The target is the phosphocarrier protein HPr from Actinomycetota.

Target sequence: MISKNMVVQAGVGLHARPAAEFSQIAAAAPCEVLVGRIGGAQVKANSPLRLLTLKIKQGEEITVSLNTDDNALAQSLFEKLSTALVDK

Starting nanobody (residues are numbered sequentially along each chain): QVQLVESGGGLVQAGASLRLSCAASGSLAGSKNSFMGWYRQAPGKQRELVAAIDSADGETNYADSVKGRFTISRDRAKNMVYLQMNSLKPEDTAVYYCNFNVYLSDRSIDSWGQGTQVTVSS

Nothing here was made or tested in a lab, so all structures and binding effects are predictions.

Round 1 was Y103M in the binder's CDR3, and it was predicted to strengthen binding. The tyrosine had rested against Q24 and P48 of the target; methionine kept those contacts and also reached A20. A flexible, nonpolar chain may follow this surface more closely than a rigid ring can. The mutation was carried forward.

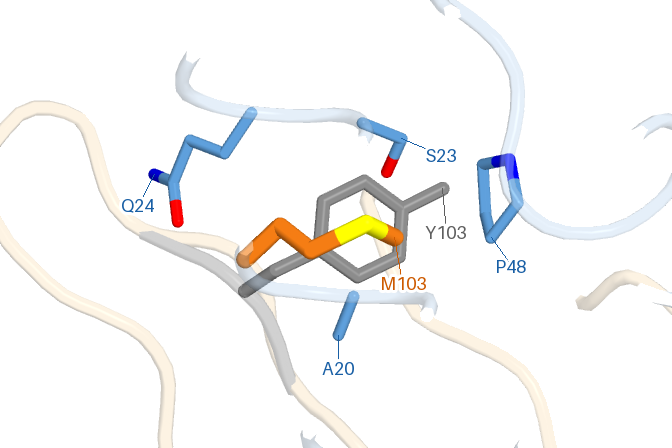
Y103M beside target A20, S23, Q24 and P48, with the old side chain in gray, the new one in orange and target residues in blue. Only one of the repeated predictions is pictured each time, with dashes for its possible hydrogen bonds; the text goes by what most predictions agree on, which may be fewer bonds.

In round 2, the CDR3 mutation S108V greatly improved the modelled interface. Serine had hydrogen-bonded to target E21 in the starting design, but in the running best it only grazed A20, E21 and Q24. Valine sat firmly against A20 and E21, probably because its methyl groups suit the alanine and the nonpolar stem of the glutamate. V108 joined M103 in the running best.

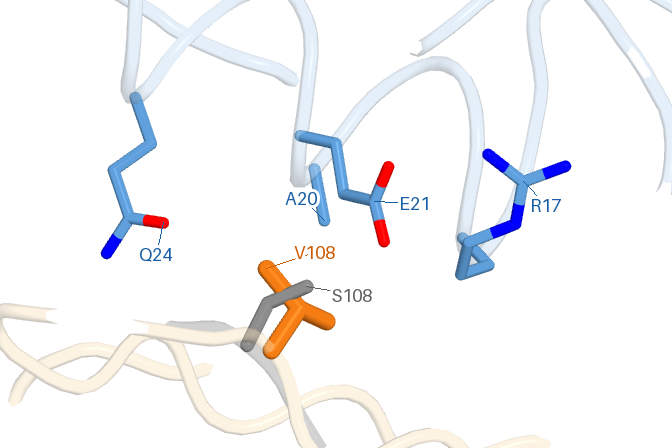
S108V with target R17, A20, E21 and Q24.

Round 3 combined D54K and N61D in CDR2 with V108I in CDR3, and the set was predicted to be helpful. K54 lay against target L49, as the aspartate had, and I108 kept valine's contacts with A20 and E21. Binder position 61 moved from target L52 to T53 and formed a salt bridge with K55. Elsewhere, binder D64 lost its own bridge to K55, while binder Y39 gained contact with target V12. The gain cannot be assigned to any one mutation, and all three were kept.

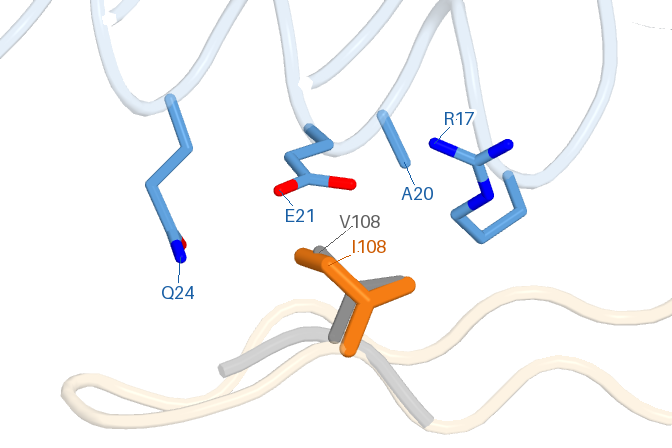
V108I with target R17, A20, E21 and Q24.

Round 4 tried I108T, which was predicted to weaken binding sharply. The binder adopted a different pose, with threonine against target H15 instead of A20 and E21. Threonine is shaped like valine but has a hydroxyl in place of a methyl, so this result, like the serine one, suggests that the spot prefers a nonpolar side chain. I108 stayed.

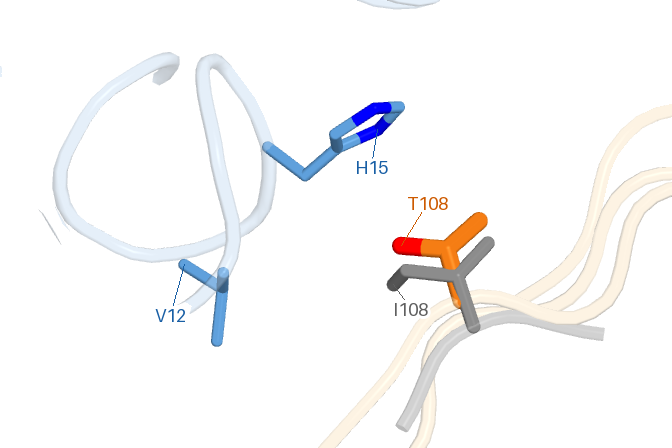
I108T near target V12 and H15, with the old binder laid onto the new pose.

With M103F in round 5, the modelled interface deteriorated badly. Methionine had fitted against target A20 and P48, whereas the phenylalanine variant could not be placed reliably. Both side chains are hydrophobic, so shape and flexibility are the likelier issue, in line with the earlier preference for methionine over tyrosine. The mutation was dropped.

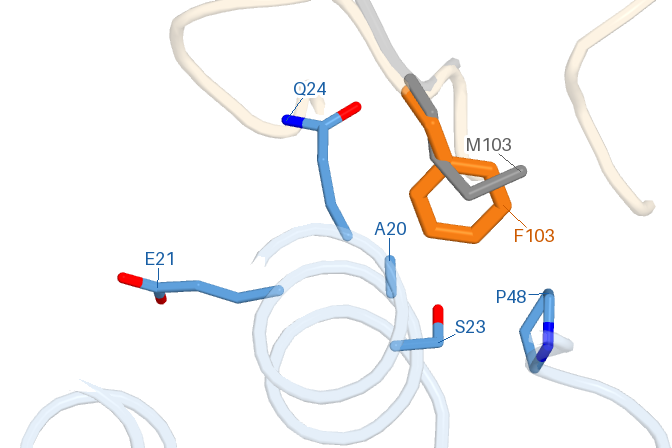
M103F laid onto the earlier design's pose, with target A20, E21, S23, Q24 and P48.

K54L, in round 6, was predicted to be very damaging. Leucine still touched target L49, as lysine had, but the binder sat in another orientation. Pairing two leucines looks attractive, and the contacts do not explain why it fared so poorly. The running best kept K54.

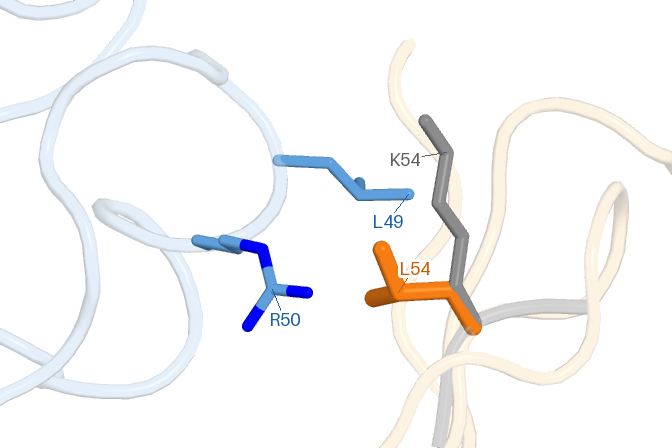
K54L near target L49 and R50, with the old binder laid onto the new pose.

Round 7 shortened a CDR3 side chain with N101S, and predicted binding became much weaker. Asparagine had leaned on target A16. Serine instead hydrogen-bonded to K55, in a rearranged complex. It may be too short to support the original arrangement at A16, and the new bond evidently did not compensate. N101 was retained.

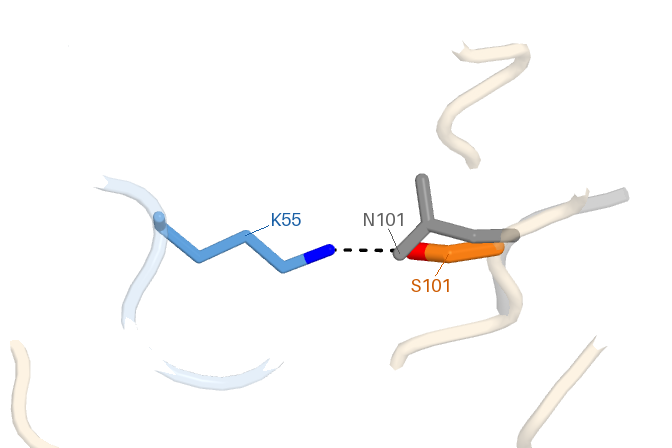
N101S near target K55, with the old binder laid onto the new pose.

The mutation in round 8 was N99Q, also in CDR3, and it was predicted to be highly harmful. Asparagine only brushed target A16, yet keeping its amide and adding a methylene left no dependable binding mode. So light a contact does not account for the loss; N99 may help shape the loop. It stayed in place.

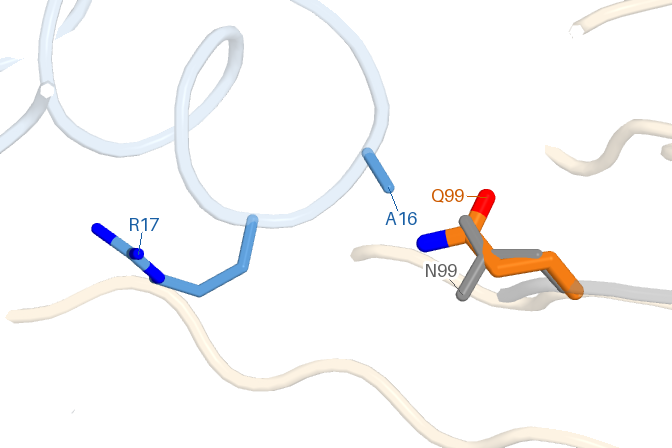
N99Q laid onto the earlier design's pose, with target A16 and R17.

Round 9 brought together K54L, M103F and I108V, a combination predicted to weaken binding. The pose changed: L54 remained on target L49, but both CDR3 positions left the A20 patch, F103 for H15 and L52, and V108 for H15. The loss was smaller than with K54L or M103F alone, a reminder that effects need not add up when the binder shifts. None of the three was adopted.

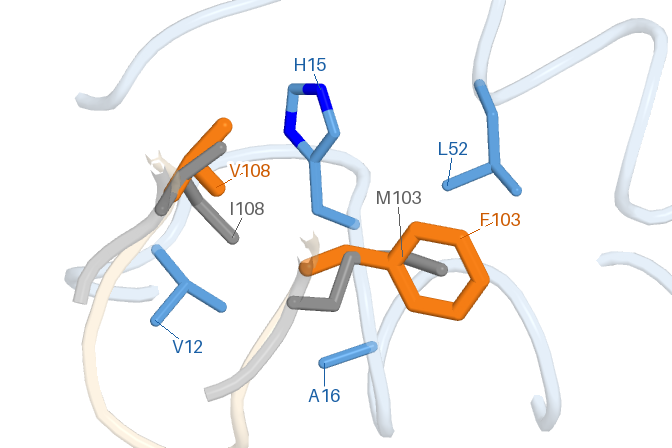
M103F and I108V near target V12, H15, A16 and L52, with the old binder laid onto the new pose.

In round 10, F35Y in CDR1 made the modelled interface deteriorate severely. Phenylalanine had covered a nonpolar patch formed by target A16, A20, P48 and L49. Tyrosine, in a different pose, lay against L49, L52 and T53 and hydrogen-bonded to K55 and the backbone of L52. The original patch probably offers a hydroxyl neither room nor a partner. F35 was kept.

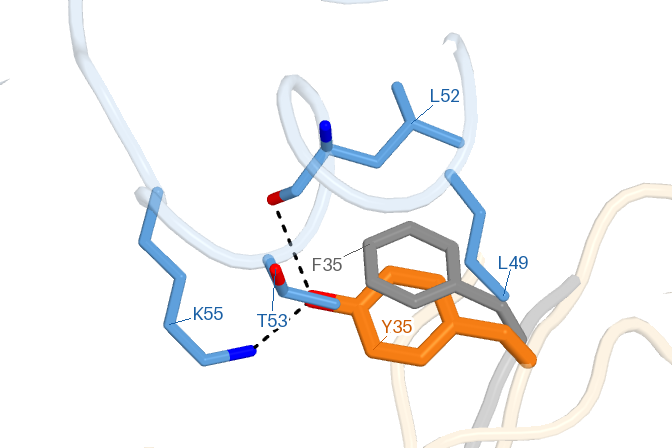
F35Y near target L49, L52, T53 and K55, with the old binder laid onto the new pose.

Round 11 tested D110Y in CDR3, which was predicted to weaken binding substantially. Aspartate had rested against target R17, while the tyrosine variant had no convincing placement. Although no salt bridge was seen there, a small acid plausibly suits the arginine's surroundings better than a bulky, neutral ring. The running best was unchanged.

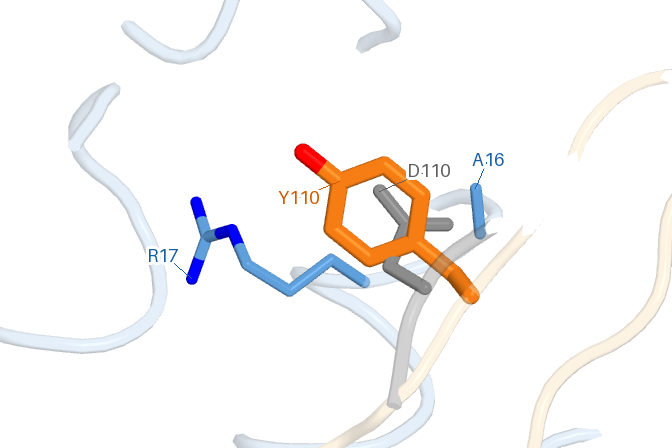
D110Y with target A16 and R17.

Three CDR3 mutations, R107W, I108F and D110N, made up round 12 and were together predicted to be very harmful. R107 had made no consistent contact with the target, I108 had covered A20 and E21, and D110 had met R17. The variant did not settle into a reliable pose. Added bulk or the lost charges could be responsible, but they cannot be separated here. The set was discarded.

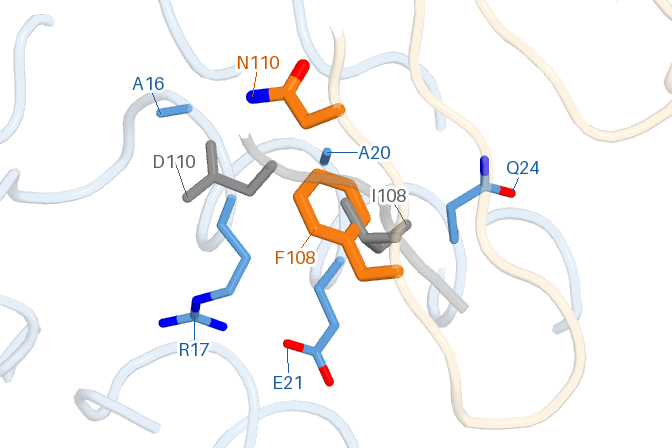
I108F and D110N with target A16, R17, A20, E21 and Q24.

Round 13 trimmed CDR2 with E59A, and the modelled interface got much worse. Glutamate had lain against target L49, which alanine hardly reached. The longer side chain probably helps cover that leucine, though its charge may matter too. E59 remained.

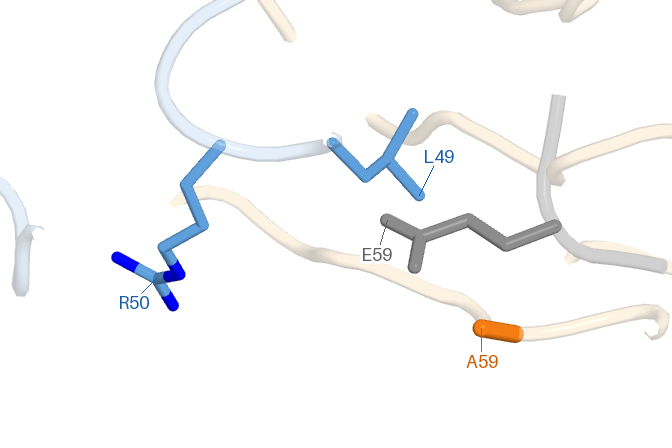
E59A with target L49 and R50.

A52W, the CDR2 mutation of round 14, was predicted to be severely damaging. The binder's alanine had only skimmed target L52, and with tryptophan no trustworthy complex emerged. A light contact need not mean spare room, and the indole probably crowded the target or neighboring binder residues. The alanine was kept.

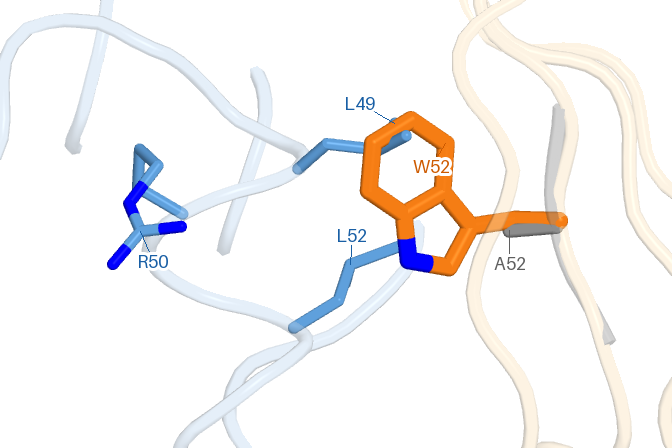
A52W laid onto the earlier design's pose, with target L49, R50 and L52.

Round 15 introduced M103E, and predicted binding fell steeply. The contacts with target A20 and P48 gave way to one with A16 as the binder repositioned. Glutamate is flexible and similar in length to methionine, so its charge is the likely mismatch with this nonpolar spot. M103 stayed.

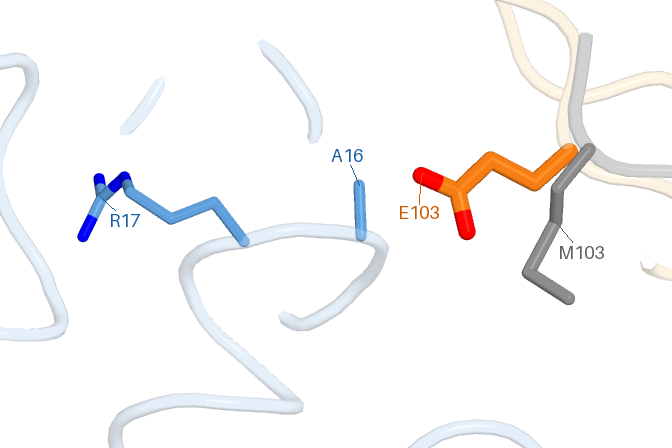
M103E near target A16 and R17, with the old binder laid onto the new pose.

Round 16 joined D61Y in CDR2 with L104Q and D110Q in CDR3, and the modelled interface deteriorated greatly. D61 had touched target T53 and paired with K55, L104 had made a backbone hydrogen bond to Q24, and D110 had contacted R17. The variant's placement was uncertain. Removing acids next to basic target residues is a plausible cause, but no single mutation can be blamed, and none was kept.

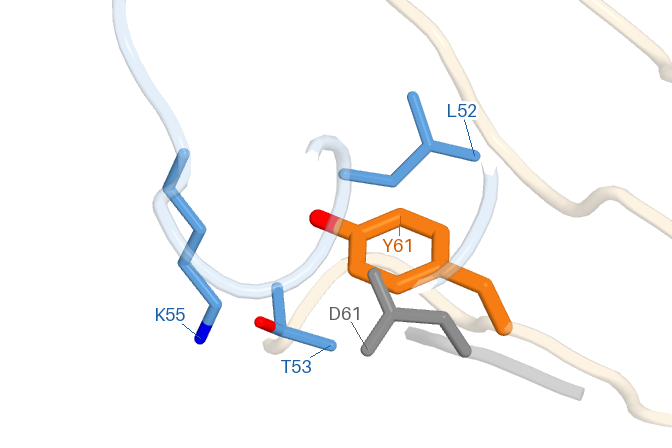
D61Y with target L52, T53 and K55.

In round 17, N99W was predicted to be strongly harmful. Where asparagine had lightly touched target A16, tryptophan left the binder without a well-defined pose. As with glutamine, a larger side chain seems not to be accommodated, and N99 was retained.

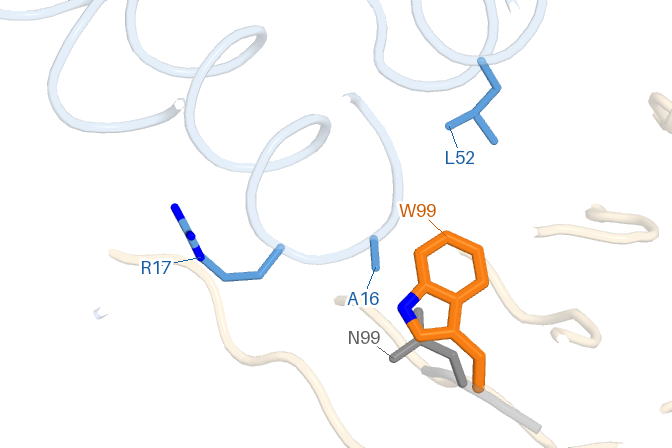
N99W laid onto the earlier design's pose, with target A16, R17 and L52.

Round 18 tried N99V, which was predicted to weaken binding markedly. Asparagine's faint contact with target A16 again gave way to an unresolved pose. Valine is small, so bulk cannot explain all three results at this position. Asparagine's particular length and polarity may be needed to organize CDR3, though the contacts do not show this. The mutation was not kept.

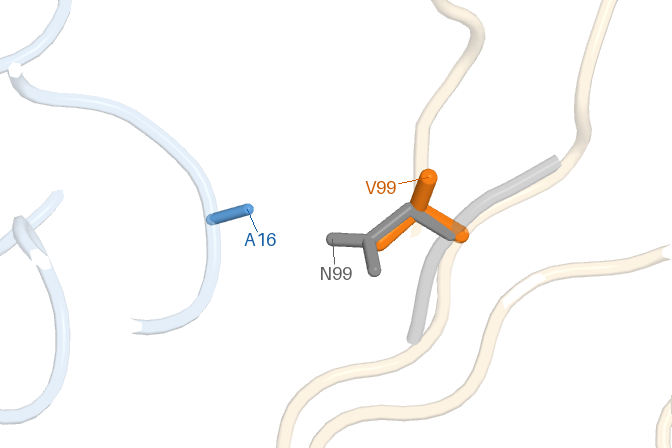
N99V laid onto the earlier design's pose, with target A16.

The best design overall was the one from round 3, carrying D54K, N61D, Y103M and S108I relative to the start. It was predicted to bind much better than the starting nanobody, with moderate confidence in the modelled interface.

Final sequence: QVQLVESGGGLVQAGASLRLSCAASGSLAGSKNSFMGWYRQAPGKQRELVAAIKSADGETDYADSVKGRFTISRDRAKNMVYLQMNSLKPEDTAVYYCNFNVMLSDRIIDSWGQGTQVTVSS

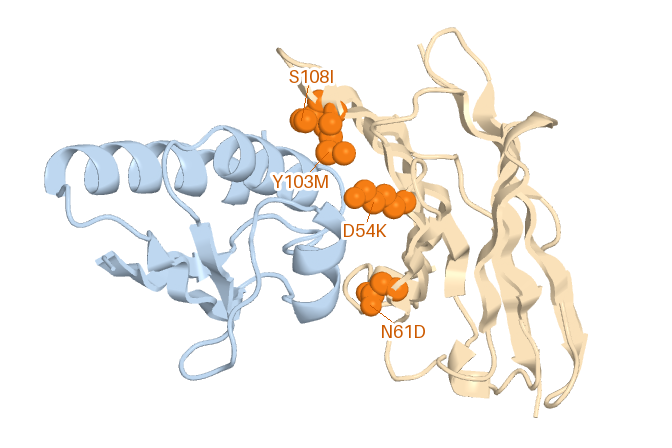
The whole final complex, with the target in pale blue, the binder in pale orange and the side chains that differ from the start as orange spheres.

For this target, the predictions favor well-fitted nonpolar side chains around A16, A20, P48 and L49. On the binder, that means phenylalanine at 35, flexible methionine at 103, and isoleucine or valine at 108, against target A20 and E21. They also favor keeping N101 against target A16, the long side chains of K54 and E59 against target L49, a small residue at 52, and asparagine at 99 despite its slight contact.

Toward the edges, the favored design places binder D61 by target K55 and binder D110 by target R17, although the value of those charges was not isolated. Binder L104 and Y62 make backbone hydrogen bonds to target Q24 and K55, respectively. Binder framework residues Y39, L49 and W112 together cover target V12, H15, A16 and L52, but were never varied.

The predictions argue against hydroxyls at binder positions 35 and 108, an acid or aromatic ring at 103, bulky rings at 52, 99 and 110, and shortening 59 or 101. New hydrogen bonds or hydrophobic contacts did not pay off when they came with a change of pose.